Client: My target is a DUF4398 domain-containing protein from Methylicorpusculum, possibly just one domain of it. Where does my nanobody sit on it?

Target sequence: MLIRRIFRPTLLNRFFLFPVYSLVVSCTGTPPPYEEITRSSYVIEEAQEDGAQIHAPLELRQAHQTLEKAQQALKDERYEEARNLASVAEIEAELAKSKTEAIKNKQAAEDIQESILVLKQESLRYQSIKQ

Starting nanobody: QVQLQESGGGLVQAGGSLRLSCKASGITVSKAIVTWYRQAPGKERELVALIVTFGFILTVDSVKGRFTISRDNVQNTVYLEMNNLKPEDTAVYYCNAIDIATKREYWGQGTQVTVSS

A model of the two together, with the target as the first chain:
Amino acid sequence: MLIRRIFRPTLLNRFFLFPVYSLVVSCTGTPPPYEEITRSSYVIEEAQEDGAQIHAPLELRQAHQTLEKAQQALKDERYEEARNLASVAEIEAELAKSKTEAIKNKQAAEDIQESILVLKQESLRYQSIKQ
Amino acid sequence: QVQLQESGGGLVQAGGSLRLSCKASGITVSKAIVTWYRQAPGKERELVALIVTFGFILTVDSVKGRFTISRDNVQNTVYLEMNNLKPEDTAVYYCNAIDIATKREYWGQGTQVTVSS
Repeated sequence: MLIRRIFRPTLLNRFFLFPVYSLVVSCTGTPPPYEEITRSSYVIEEAQEDGAQIHAPLELRQAHQTLEKAQQALKDERYEEARNLASVAEIEAELAKSKTEAIKNKQAAEDIQESILVLKQESLRYQSIKQ
Repeated sequence: QVQLQESGGGLVQAGGSLRLSCKASGITVSKAIVTWYRQAPGKERELVALIVTFGFILTVDSVKGRFTISRDNVQNTVYLEMNNLKPEDTAVYYCNAIDIATKREYWGQGTQVTVSS
């Protein structure tokens, strides 16, 4: 049996359009993104508690602005846009947290290096006194 | 001890108004995320409105334009002003607070709101 009989062209292209068209129409009922907006607001709270107002003010401000846009989209009942903006605000808040942590770690490392230098100088002074 | 005490519930006719209060002790409402939830008989507890420390407010669509959340930092109290009440607003209303510094979550005992036709 030759495979050519199985691959004969069918003219059912119009029937494919109908199911695809129906599926597109049925995708209009997305739920309001209350959980996404709530979660993004919580991550912004965490960034502020961690010190992002001091260490990552631009990133924190961007997260706030994106959250406000998400709220406006929610008020306008543009739920998919509101969900996407809430997800972006969460990511921007996580960036503010990560930058804050990096700056705090760099400052701690610098403080340790300075303490090492002071201890070295005290050790040399103590040795010179004992001699 | 942290305590959240709801008050201001009751029986009201459709179209009427109530003001719920959530008075906190042991935490500071201006340093917490404070949320009103409600639970109707036979249904899951659902979000109504929240207010965060930096002033962002979320209100769900089913009560948008009718309910307003607010915070009084002097009284350490969060309010839910409910206007144009409908029978479907009938539920037990709960105050929830998450202290941002400790990340601990607290719940009030709830206050009954009943809206008659």

Consultant: On a mostly helical surface, including the target's Y34 to E49 stretch and H64, L67 and Q71. All structures and binding effects here are predictions, not measurements. Numbering runs sequentially along each chain rather than by an antibody scheme.

Client: The starting nanobody is our template. Its I100, in CDR3, packs against the target's E45 and E49. Can I100N be regarded as beneficial?

Consultant: No, it is predicted to be highly detrimental. The variant has no reliable pose. Isoleucine probably covers the carbon stems of those glutamates in a way that small, polar asparagine cannot.

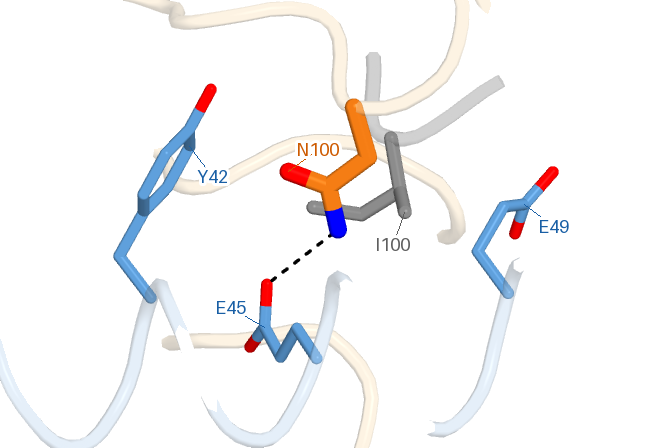
I100N near target Y42, E45 and E49, with the old side chain gray, the new one orange and target residues blue. In every panel, a dashed line is a polar contact in that particular model; the text counts only contacts that most of the models share.

Client: Which direction does affinity move with I100Y, an aromatic ring against the same glutamates?

Consultant: Sharply downward in the prediction, again without a dependable pose. Tyrosine offers plenty of nonpolar surface, so shape seems to matter too.

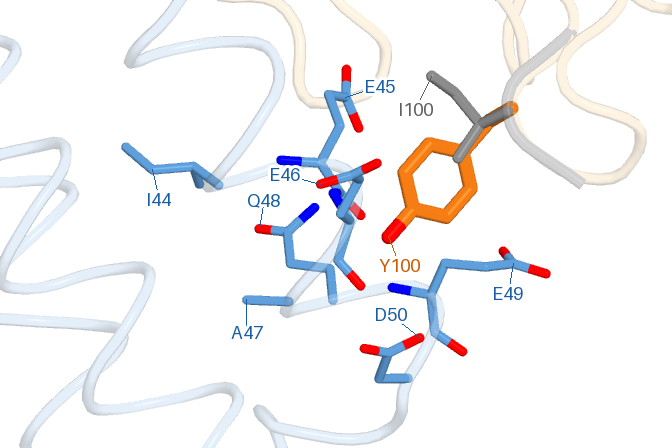
I100Y, overlaid on the template's pose, near target E45, E46 and E49.

Client: In CDR1, I33 lies against the target's Y42 and E45. If the template acquired I33L, where would binding go?

Consultant: Far down, most likely. L33 keeps Y42 but loses E45. Leucine is the same size but branches differently, which may cost it that contact.

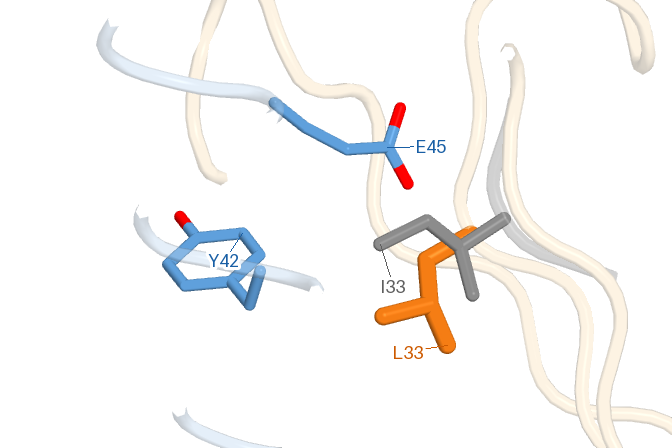
I33L beside target Y42 and E45.

Client: I need a binder at least as good as the template. Does I100H, replacing the isoleucine on the target's E45 and E49, clear that bar?

Consultant: No, it is predicted to fall far short, and no convincing pose emerges. Histidine can hydrogen-bond to glutamate, but a polar ring appears a poor substitute for a branched hydrocarbon here.

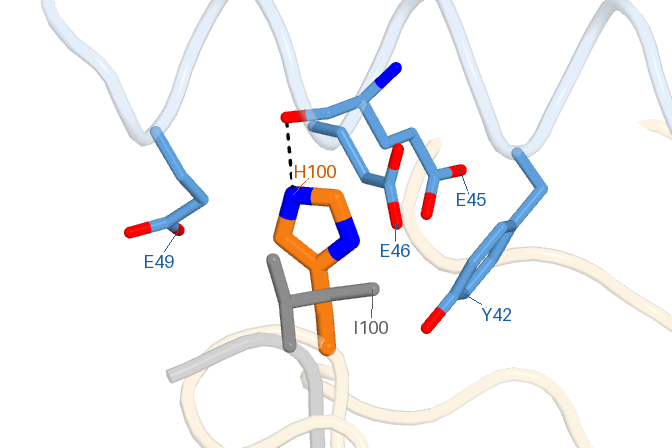
I100H near target Y42, E45, E46 and E49.

Client: I33 touches the target's Y42 and E45, while F56 in CDR2 rests on its I37, S41, L67 and Q71. Is I33L+F56P beneficial?

Consultant: No, the predicted loss is large and the pose uncertain. Proline removes a broad ring and constrains the backbone, but I33L alone already scores poorly, so proline's share is unknown.

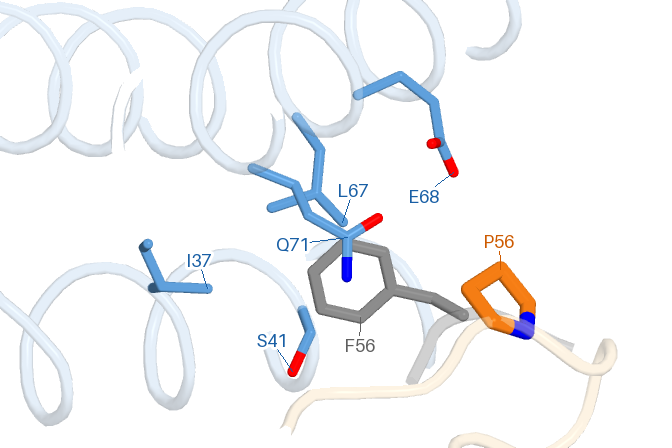
F56P, overlaid on the template's pose, near target I37, S41, L67 and Q71.

Client: Which way does affinity move with I33Y, at that same contact with the target's Y42 and E45?

Consultant: Predicted affinity stays about put. Y33 keeps both contacts, adds packing on the target's T38 and S41, and hydrogen-bonds to S41 and the T38 backbone. The binder's L47 loses target Y34, possibly offsetting those gains.

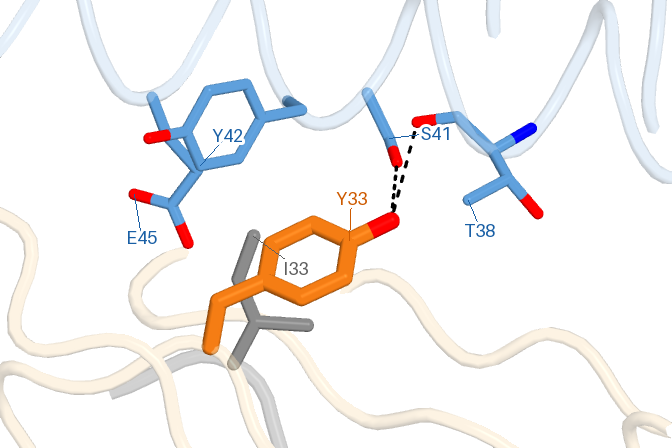
I33Y among target T38, S41, Y42 and E45.

Client: In CDR2, T53 packs on the target's E45 and hydrogen-bonds to it through backbone and side chain. F54 contacts the target's I44, E45, H64 and L67. Supposing the template took T53S+F54W, where would binding go?

Consultant: Probably nowhere; the prediction is roughly flat. S53 keeps both hydrogen bonds but loses the packing, while W54 retains the old contacts and adds target Q48. Both may be neutral, or they may cancel.

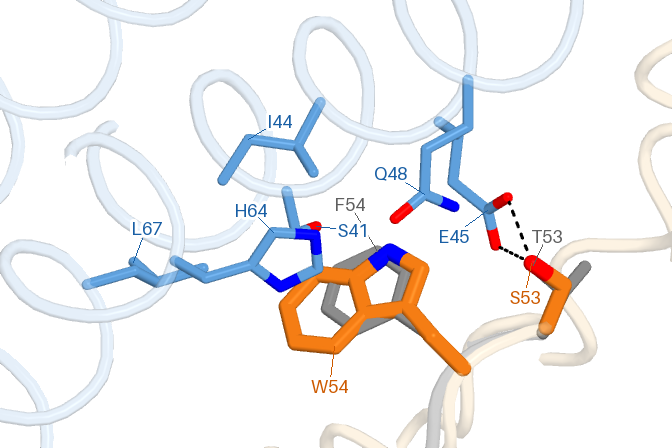
T53S+F54W near target I44, E45, Q48, H64 and L67.

Client: A101 in CDR3 only grazes the target's E49. Does A101K at least match the template?

Consultant: No, it is predicted to fall plainly short. K101 packs on E49 without forming a salt bridge, and the binder's L47 loses target Y34. Restraining a flexible lysine without pairing its charge may cost more than it returns.

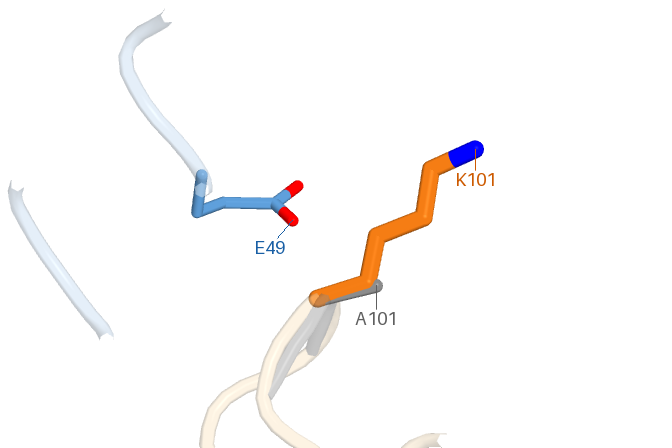
A101K beside target E49, with the old binder overlaid on the new pose.

Client: F54 sits on the target's I44, E45, H64 and L67, and I100 on its E45 and E49. Would F54Y+I100L help?

Consultant: No, it is predicted to hurt badly, leaving no trustworthy pose. The added hydroxyl or the shifted branch could disturb the packing, and this round cannot separate them.

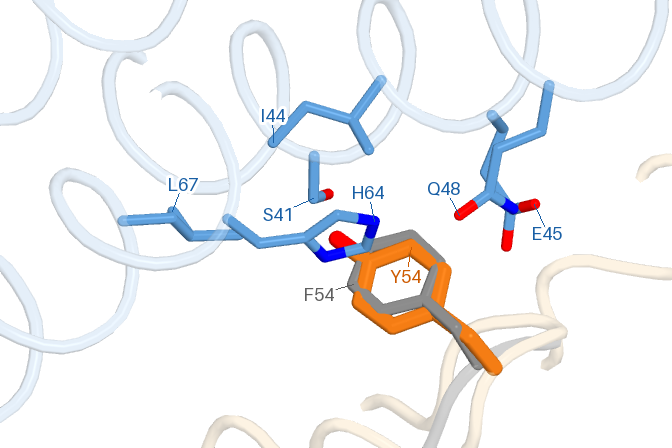
F54Y, overlaid on the template's pose, near target I44, E45, H64 and L67.

Client: I33 contacts the target's Y42 and E45, and its CDR1 neighbor V34 makes no steady contact. Which direction does affinity take with I33R+V34T?

Consultant: Plainly upward in the prediction, so this becomes the template. R33 keeps both contacts and forms a salt bridge with E45, while T34 stays off the target. The binder's L50 and V52 gain target Y42 and its F54 gains Q48, though L47 loses Y34. Arginine's packing stem and charged tip offer a plausible explanation, but neither mutation is isolated.

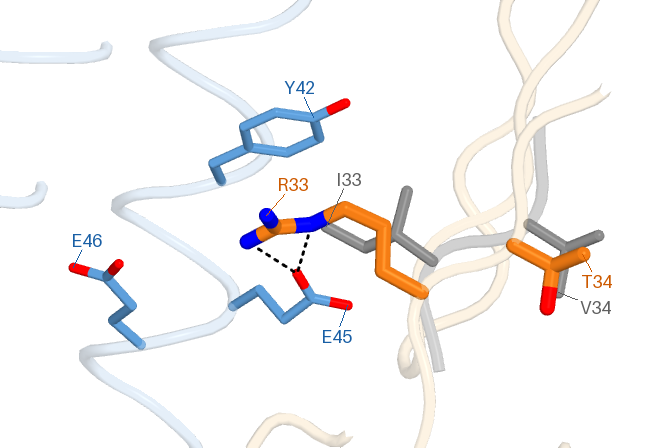
I33R+V34T near target Y42, E45 and E46.

Client: F54 now touches the target's I44, E45, Q48, H64 and L67, and L58 in CDR2 touches its Y34 and I37. Where would binding go if the template acquired F54H+L58T?

Consultant: Steeply down, most likely, with no settled pose. Both mutations put smaller, more polar side chains on largely nonpolar patches, so either could be responsible.

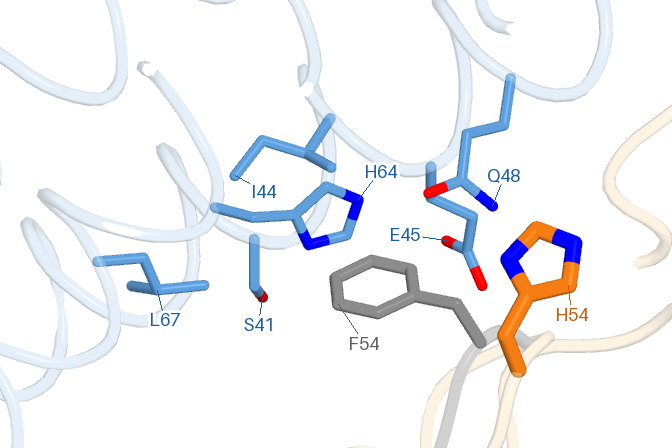
F54H, overlaid on the template's pose, near target I44, E45, Q48, H64 and L67.

Client: V52 in CDR2 packs against the target's Y42 and E45. Does V52A clear the template's bar?

Consultant: Yes, it is predicted to plainly surpass it, and is carried forward. A52 touches only E45, but the binder's R33 gains hydrogen bonds to target S41 and the T38 backbone, and its I100 reaches Y42. In exchange, the binder's L50 leaves Y42, T53 loses its side-chain bond to E45, and D61 stops packing on Y34. The smaller residue may give the arginine room to settle against the helix.

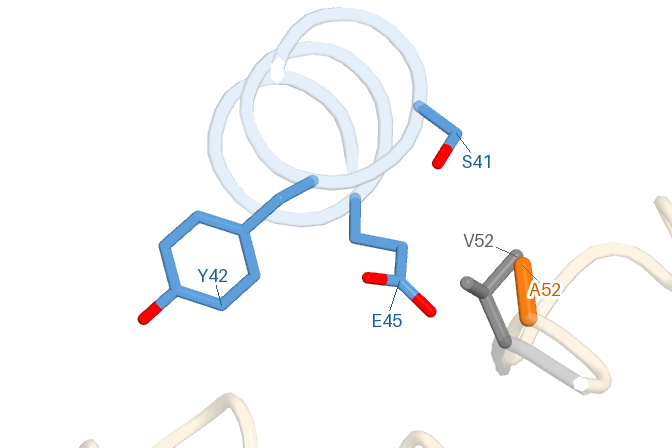
V52A near target S41, Y42 and E45.

Client: F56 lies on the target's I37, S41, L67 and Q71. Can F56W be counted as beneficial?

Consultant: No, it is predicted to make little difference, so the template stays. W56 keeps those contacts and hydrogen-bonds to Q71, while the binder's F54 loses target S41. The larger ring seems to fit without a net benefit.

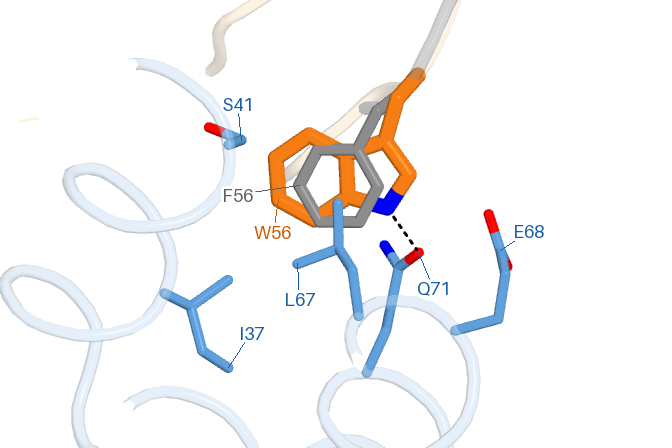
F56W among target I37, S41, L67 and Q71.

Client: R33 bonds to the target's T38, S41 and E45 and packs on Y42. F54 spans the target's S41, I44, E45, Q48, H64 and L67. Which way does affinity move with R33H+F54L?

Consultant: Far downward, by prediction, and the pose is unreliable. Histidine lacks arginine's reach and dependable charge, and leucine lacks the flat ring. Either could explain it.

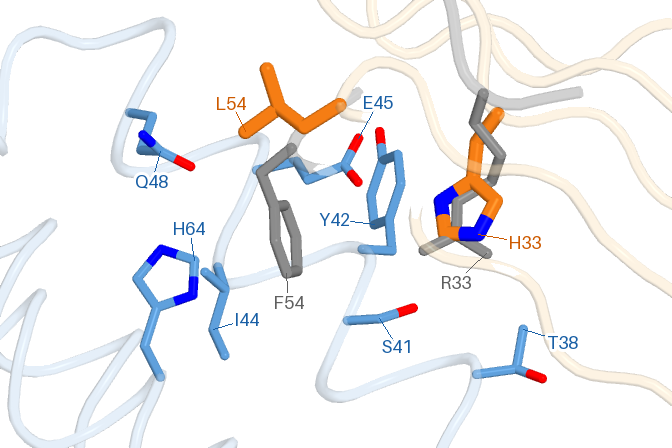
R33H+F54L near target T38, S41, Y42, I44, E45 and H64.

Client: F54 covers that same patch, and I57 in CDR2 hydrogen-bonds through its backbone to the target's Q71. If the template took F54Y+I57S, where would binding head?

Consultant: Well down, most likely, with no credible pose. Serine could keep a backbone bond, and F54Y appears in both this loss and an earlier one, which casts suspicion on the hydroxyl. Still, I57S might unsettle the loop.

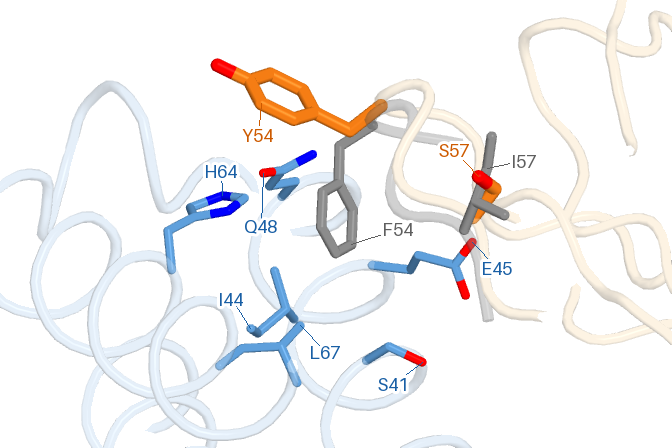
F54Y+I57S, overlaid on the template's pose, near target I44, E45, H64 and L67.

Client: L50 in CDR2 rests on the target's T38, and F54 on the patch around its I44 and L67. Is L50R+F54A at least as good as the template?

Consultant: No, it is predicted to be far weaker and cannot be placed with confidence. Alanine gives up the ring, and arginine brings bulk and charge to a nonpolar contact. Their separate effects are unknown.

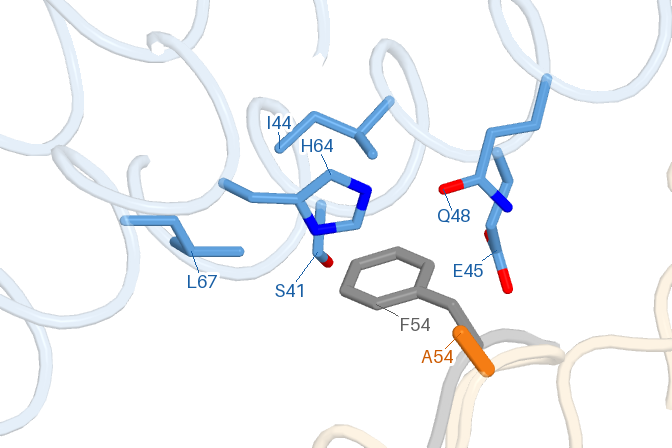
F54A, overlaid on the template's pose, near target I44, E45, H64 and L67.

Client: Which design comes out best overall?

Consultant: The one carrying I33R+V34T+V52A. It is predicted to bind far better than the start, with a confidently modelled interface.

Its sequence: QVQLQESGGGLVQAGGSLRLSCKASGITVSKARTTWYRQAPGKERELVALIATFGFILTVDSVKGRFTISRDNVQNTVYLEMNNLKPEDTAVYYCNAIDIATKREYWGQGTQVTVSS

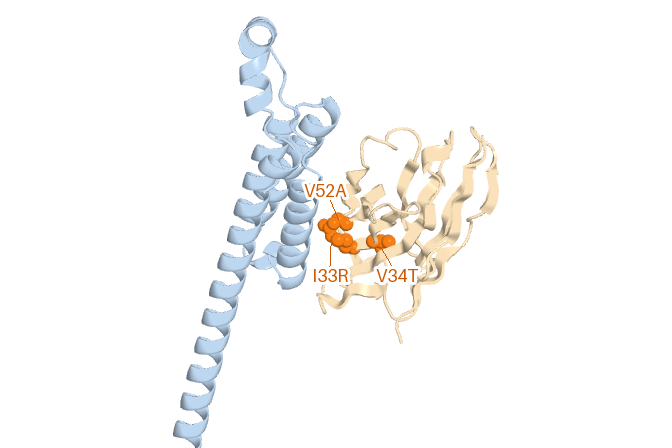
The whole final complex, with the target pale blue, the binder pale orange and side chains that differ from the start as orange spheres.

Client: So what does this target want from a binder?

Consultant: The predictions favor surrounding the target's E45, with arginine at binder position 33, a small alanine at 52, a backbone hydrogen bond from 53 and isoleucine at 100. The arginine's gain comes only alongside T34. They also favor large aromatics at 54 and 56, against the patches around the target's I44, L67 and I37. Phenylalanine serves at both, and tryptophan is tolerated, at 54 together with T53S.

Other binder contacts are retained but less well explored: L50 on target T38, L58 and V60 on Y34, the I57 backbone to Q71, D61 to Y34 and Y79, and K103 paired with E46.

The predictions argue against leucine at 33, asparagine, tyrosine or histidine at 100, and lysine at 101. Smaller residues or tyrosine at 54 also look risky, though they appear only with other mutations. Added contacts or an opposite charge alone are not enough; the side chain apparently has to fit.